Scientist: The target is a peptidase C39 domain-containing protein from Polyangiaceae, possibly just one domain of it. Its sequence is: MYEQAAASARMVRQELAMSCGAACARQLLRDAAIDVPESTIRADAAFDPLDGIDARTLASTLSKMHAEAAVPMTYGGGAVHEEQLGALVHRAPFLALLRMPAGKHWVIVDRIEAGIVHVRDPGGITGDNSGSGMEATMKLGVFLEKWKRAFNGTVYRL

The starting design, an 84-residue minibinder, is: MDLSRLTDEQLISLLRQALAEDPDIASNPAARAAWDALARRNGLDPEAGHRYMARNPGKYETDEDVREFVRFRRSSGDDDDGRL

Computed backbone of the complex, before any changes:
Amino acid sequence: MYEQAAASARMVRQELAMSCGAACARQLLRDAAIDVPESTIRADAAFDPLDGIDARTLASTLSKMHAEAAVPMTYGGGAVHEEQLGALVHRAPFLALLRMPAGKHWVIVDRIEAGIVHVRDPGGITGDNSGSGMEATMKLGVFLEKWKRAFNGTVYRL
Amino acid sequence: MDLSRLTDEQLISLLRQALAEDPDIASNPAARAAWDALARRNGLDPEAGHRYMARNPGKYETDEDVREFVRFRRSSGDDDDGRL
Repeated sequence: MYEQAAASARMVRQELAMSCGAACARQLLRDAAIDVPESTIRADAAFDPLDGIDARTLASTLSKMHAEAAVPMTYGGGAVHEEQLGALVHRAPFLALLRMPAGKHWVIVDRIEAGIVHVRDPGGITGDNSGSGMEATMKLGVFLEKWKRAFNGTVYRL
Repeated sequence: MDLSRLTDEQLISLLRQALAEDPDIASNPAARAAWDALARRNGLDPEAGHRYMARNPGKYETDEDVREFVRFRRSSGDDDDGRL
């Protein structure tokens, strides 16, 4: 699981139980100084309250909103073989779909260093009232297993 | 067995069970039959799924894994081989 986790203003908190993907997209846009409410992202991506948003749709929405803001960035979405992880790291941040105990969950992967994966997670920390998501770490082996169990779902910069 | 009368959940369970007995889809007619029925019902290409499962073993251990596989195939292109 997470080795460390702390509330962070660098990560927006997801607004709904299944809106982790929309929150990750919102944060990537925010990293590029594009301010888009989560509700706007959910509407564009046809958010499903039971299933959330798939990788291809997240990529399409991110690309569209970058274009609308005249801050060009194109994203791809889908399965990525584990062998391509090095290439993904060079395109960080990217989104990874993880199979967590509570279900599938989108996180932002910022870097992988010395076998430690650094993520931004739109979930909350128990006892934290800041209303932010979190920055966290996990061992690479743990990340790879959770990513594999979610069929390596990924959103990445083209 | 008449697979056309089974629900998606029943087909998912049959596919998982067949893969638990033999993870190699090429040598597993029961897995291929269950997948083919599931794929066609969901508008998916059966052969693309065979290719993926052959290249990507070990992802189908529970009924939930197989259910997630169906969702994954529905969101993917037929040529999705995991390349960037």

What is the site like?

Colleague: It spans helices, strands and loops of the target, mixing charged, polar and hydrophobic side chains. Every structure here is computed, and every verdict on binding comes from a prediction about the interface, not a measurement. The starting design, our first baseline, has no reliably placed pose on the target.

Scientist: Give me a call on D80P: keep, cut, or indifferent?

Colleague: Cut; predicted binding worsens. Proline removes a negative charge and restricts the backbone in a binder loop. Neither version settles into a trustworthy pose, so there are no contacts to explain the decline.

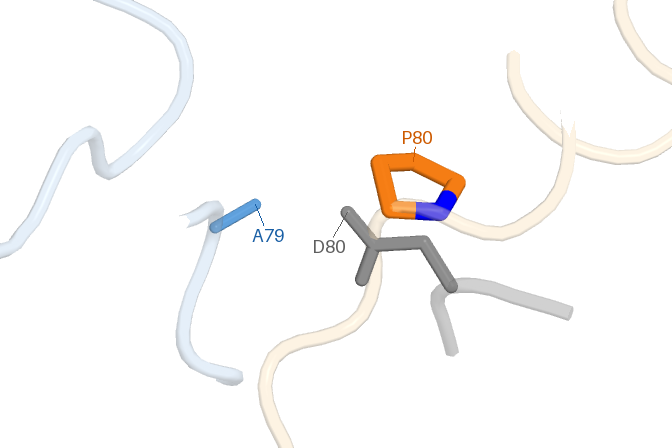
The binder's D80P substitution near target A79, with the old side chain in gray, the new one in orange and target residues in blue. In every panel, a dashed line is a polar contact in that particular model; the text counts only contacts that most of the models share.

Scientist: Pick the right word for the D65E variant's binding: stronger or weaker?

Colleague: Weaker, by prediction. This substitution in the binder's fourth helix keeps the charge and lengthens the side chain by one carbon. The placement remains uncertain, so the cause is unclear. D65 stays.

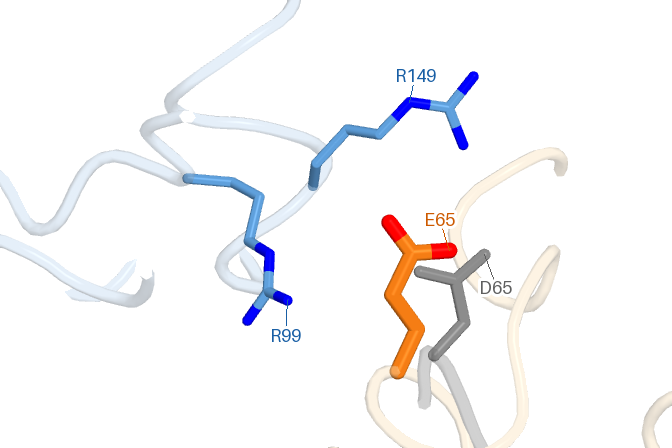
The binder's D65E substitution, shown with target R99 and R149.

Scientist: Should I expect K59I to boost binding?

Colleague: Yes, a boost is predicted. With lysine at this loop position the binder has no dependable pose, whereas isoleucine rests against the target's K148 and F151. A branched hydrocarbon plausibly suits both the aromatic ring and the carbon stretch of the target's lysine, and it removes a positive charge that could repel that lysine. K59I joins the baseline.

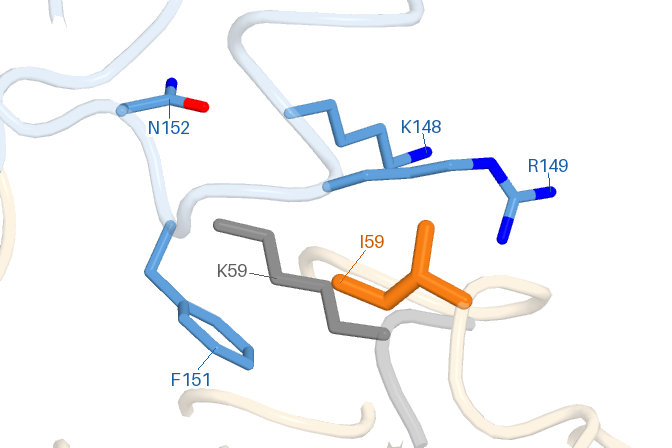
The binder's K59I substitution, shown with target K148, R149, F151 and N152.

Scientist: Where does the Y52Q variant stand against that baseline?

Colleague: Far ahead in predicted binding. In the binder's third helix, tyrosine lies against the target's F151, while glutamine hydrogen-bonds to that residue's backbone. Other binder residues gain contacts too: N56 with target K148, Y60 with F151, and F72 with G153. My inference is that the slimmer side chain supplies a polar anchor and lets its neighbors settle around the target's loop. Y52Q is carried forward.

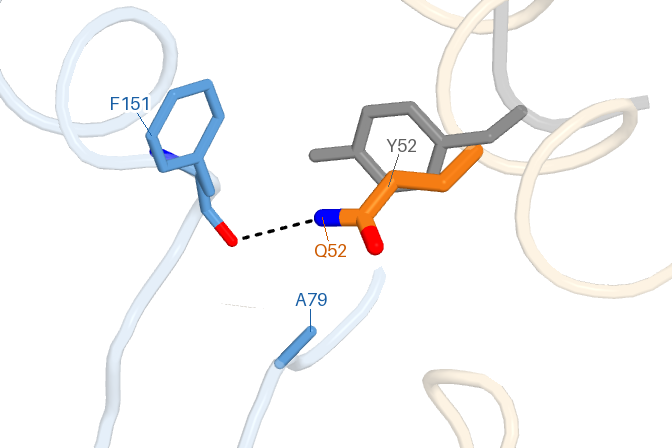
The binder's Y52Q substitution, shown with target A79 and F151.

Scientist: Assuming the F69M variant were built, would it beat the baseline at binding?

Colleague: Probably not; it is predicted to fall far short. Both side chains reach the target's F151 from the fourth helix. With methionine, however, the binder's Q52 loses its hydrogen bond to F151, and its D81 and G82 lose their backbone hydrogen bonds with target H81. A flexible chain may not brace the interface as the flat, rigid ring does. F69 stays.

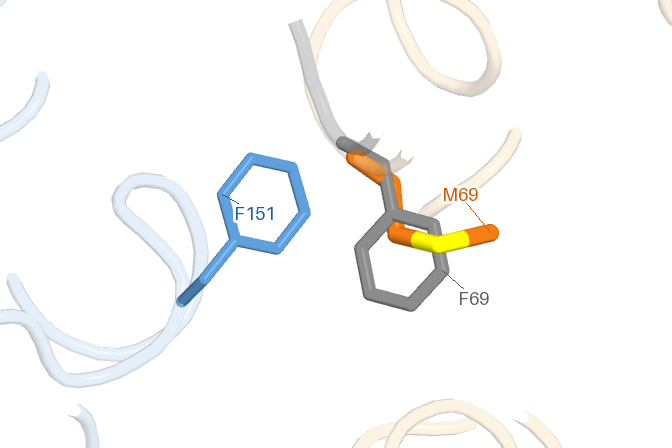
The binder's F69M substitution, shown with target F151.

Scientist: What's your call on S76E: keep, cut, or indifferent?

Colleague: Cut; computed binding worsens. Serine, in the fourth helix, only grazes the target's R56 and G78. Glutamate fits against target A55 and G78 and hydrogen-bonds to the A55 backbone, but it also brings a negative charge close to target D54. In this setting, the repulsion may outweigh the added contact.

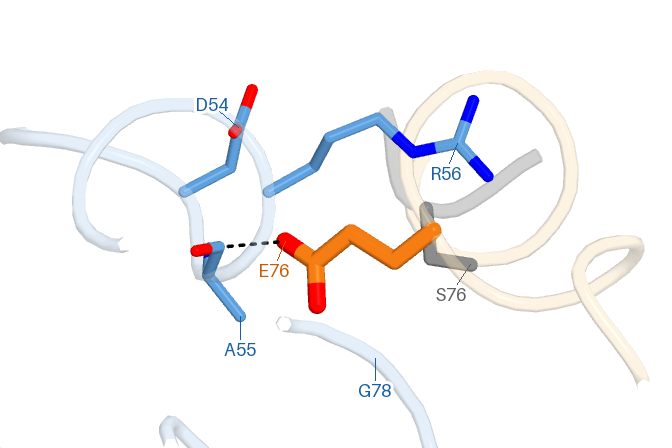
The binder's S76E substitution, shown with target D54, A55, R56 and G78.

Scientist: Does R55F make binding stronger or weaker?

Colleague: Weaker, in the model. From the third helix, the binder's arginine lies against target H81, hydrogen-bonds to it and forms a salt bridge with target E83. Phenylalanine keeps only the packing. New hydrogen bonds from binder N56 to target N152 and from the binder's S76 backbone to target R56 apparently don't compensate. R55 stays.

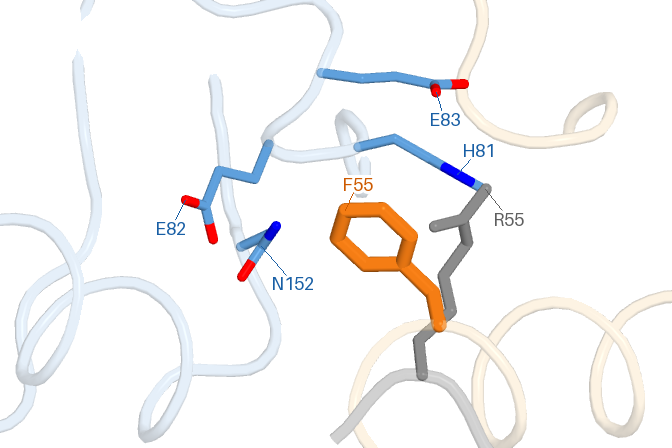
The binder's R55F substitution, shown with target H81, E82, E83 and N152.

Scientist: Should I expect a boost from H50R/S75A/S76E together?

Colleague: Yes, the prediction is improved binding, and all three enter the baseline. Position 50, in the third helix, has no consistent target contact as either residue. Position 75, in the fourth, leans on target D54 as both serine and alanine. Where S76 only brushes the target, E76 packs against D54, A55 and G78, hydrogen-bonds to the backbones of A55 and R56, and bonds to R56 through its own backbone. Its charge is still close to D54.

Scientist: But S76E alone is predicted to bind worse. What differs?

Colleague: Its companions. Alanine favors helices and might seat the glutamate better, while arginine offsets the added negative charge overall. Those are guesses, and since neither H50R nor S75A appears alone, the credit belongs to the combination.

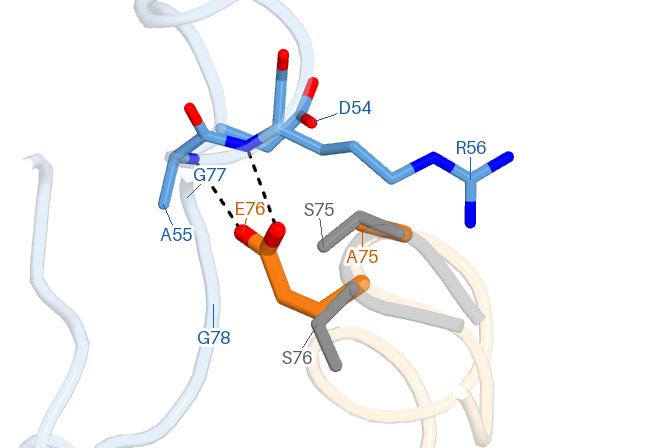
The binder's S76E and S75A substitutions, shown with target D54, A55, R56, G77 and G78.

Scientist: Where does the F69Y variant stand relative to the new baseline?

Colleague: Far behind in modelled binding. Tyrosine still meets the target's F151, but the binder's E76 shifts, leaving target D54 and trading its hydrogen bond to the A55 backbone for one to the A79 backbone. The added hydroxyl may be hard to accommodate. Taken with methionine, this suggests that the position needs phenylalanine's particular shape and nonpolar character, so F69 remains.

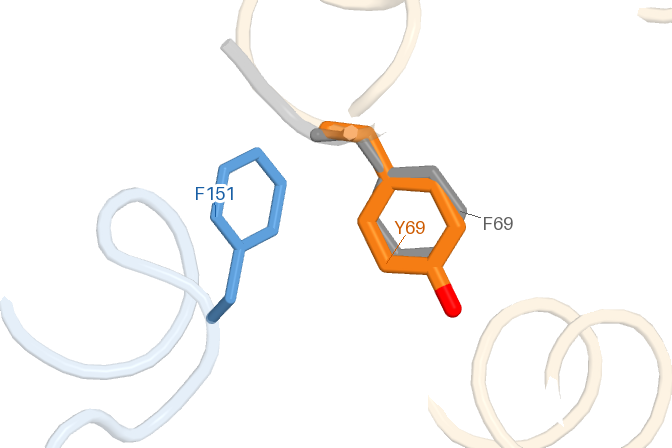
The binder's F69Y substitution, shown with target F151.

Scientist: If the L84R variant were built, would it outdo the baseline?

Colleague: Probably not; predicted binding drops sharply. The leucine ending the binder's tail nestles among the target's V80, Q84, A87, L88, R91 and Y156. Arginine only skims Y156 and L158, presumably because its charge suits neither a largely hydrophobic patch nor the neighboring R91. The binder also loses D65's salt bridge with target R99, E76's packing on D54 and D81's backbone hydrogen bond to H81. L84 stays.

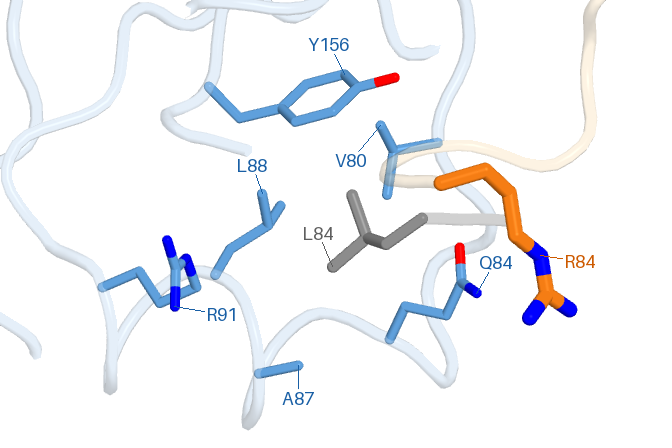
The binder's L84R substitution, shown with target V80, Q84, A87, L88, R91 and Y156.

Scientist: Keep, cut, or indifferent on E68L?

Colleague: Cut; binding is predicted to worsen greatly. This glutamate in the fourth helix forms salt bridges with the target's R99 and K104 while touching F151. Leucine preserves the F151 contact but cannot pair with either charge, and the binder's E76 also slips off target D54 and G78. The negative charge seems to be what this spot needs.

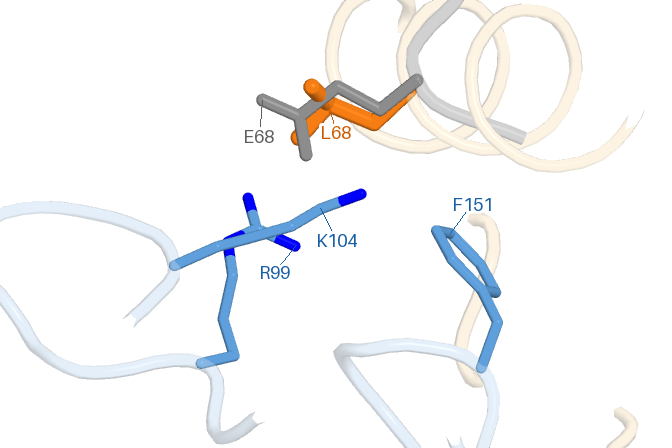
The binder's E68L substitution, shown with target R99, K104 and F151.

Scientist: Which word fits the R55D variant's binding, stronger or weaker?

Colleague: Weaker, as computed. Aspartate still touches target H81 and adds a hydrogen bond to it, but the salt bridge with target E83 goes, as does the backbone hydrogen bond from binder D81 to H81. Both replacements for R55 keep touching the histidine and give up the positive charge, which suggests that a cation suits this acidic neighborhood. Arginine stays.

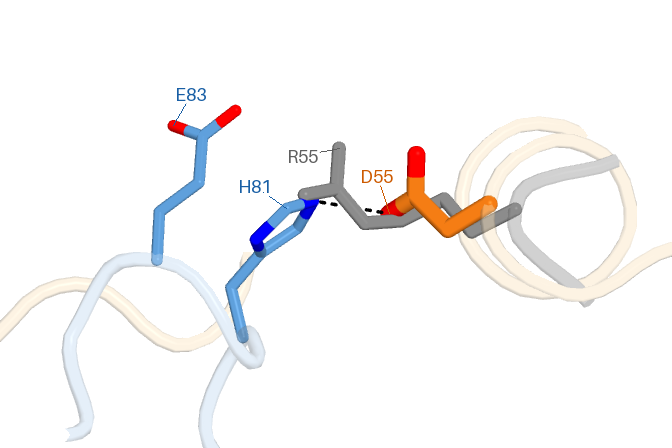
The binder's R55D substitution, shown with target H81 and E83.

Scientist: Is G82N likely to boost binding?

Colleague: No, expect essentially no change. This glycine in the binder's tail makes a backbone-to-backbone hydrogen bond with target H81, whereas asparagine rests on target G78 and A79. The binder also gives up R55's salt bridge with E83, E76's packing on D54 and D81's bond to H81. The new packing may compensate, but the tie cautions against treating any of those contacts as essential. The baseline keeps G82.

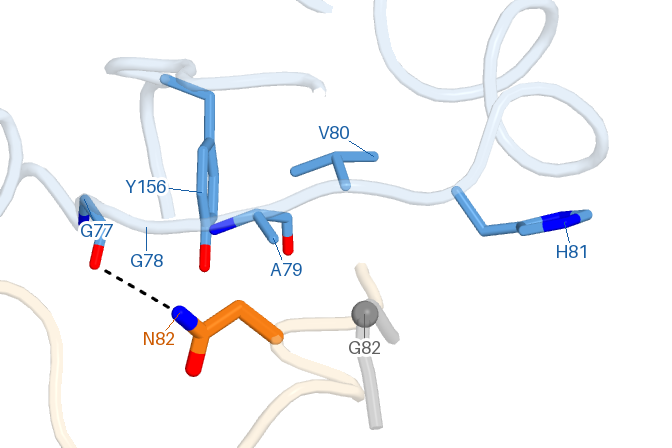
The binder's G82N substitution, shown with target G77, G78, A79, V80, H81 and Y156.

Scientist: How does the A75M variant compare with the baseline?

Colleague: It is behind in predicted binding. Both side chains touch target D54 from the fourth helix, so the added bulk finds no new partner, and the binder's R55 loses its salt bridge with target E83. A long hydrophobic chain may fit poorly beside an aspartate, though the contacts don't settle the matter. A75 stays.

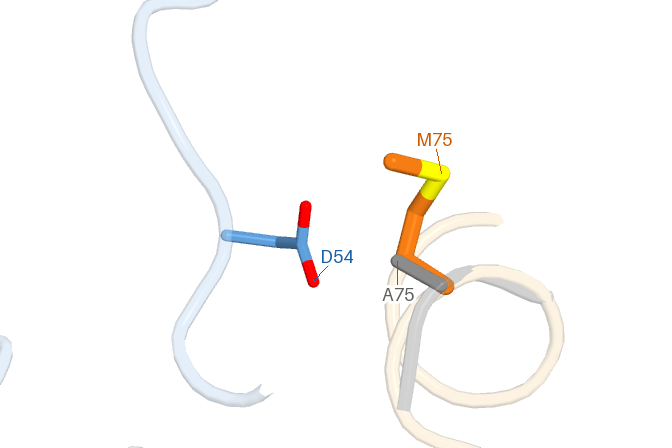
The binder's A75M substitution, shown with target D54.

Scientist: Assuming the binder's G77D variant were built, would it beat the baseline?

Colleague: Probably not; its predicted binding is much weaker. Either residue makes only glancing contact with target R56, so aspartate gains no salt bridge, and the binder's E76 loses its packing on target D54. That hardly explains so large a drop. Possibly the loop leaving the fourth helix needs glycine's backbone freedom, or a second acid beside E76 is unwelcome. Glycine stays.

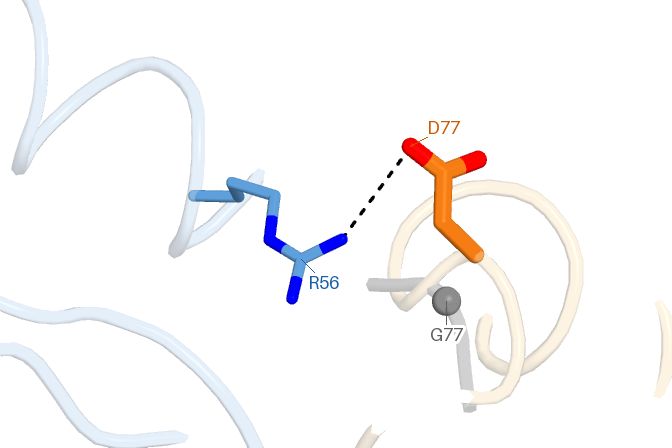
The binder's G77D substitution, shown with target R56.

Scientist: So which design is best overall?

Colleague: The one carrying H50R/Y52Q/K59I/S75A/S76E. It has a confidently modelled interface and is predicted to bind far better than the start. Its sequence is: MDLSRLTDEQLISLLRQALAEDPDIASNPAARAAWDALARRNGLDPEAGRRQMARNPGIYETDEDVREFVRFRRAEGDDDDGRL

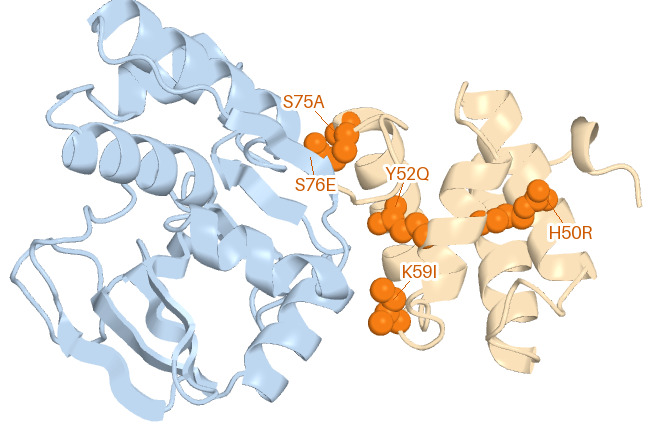
The whole final complex, with the target in pale blue, the binder in pale orange and the side chains that differ from the start as orange spheres.

Scientist: What does this target want from a binder?

Colleague: The predictions favor surrounding the target's F151 with the binder's hydrophobic I59, Y60, F69 and F72, with Q52 hydrogen-bonding to its backbone. Around that core they favor complementary charges: binder E68 against target R99 and K104, and R55 near H81 and E83. Binder D65 and E61 add modelled salt bridges with target R99 and R149. In the tail, they favor leucine at 84 for the patch around target V80, L88 and Y156.

Near target D54, they favor small residues at binder positions 75 and 77, and glutamate at 76 only in company with H50R/S75A. They disfavor tyrosine at 52, lysine at 59, methionine or tyrosine at 69, removing the charge at 55 or 68, and putting a positive charge at 84.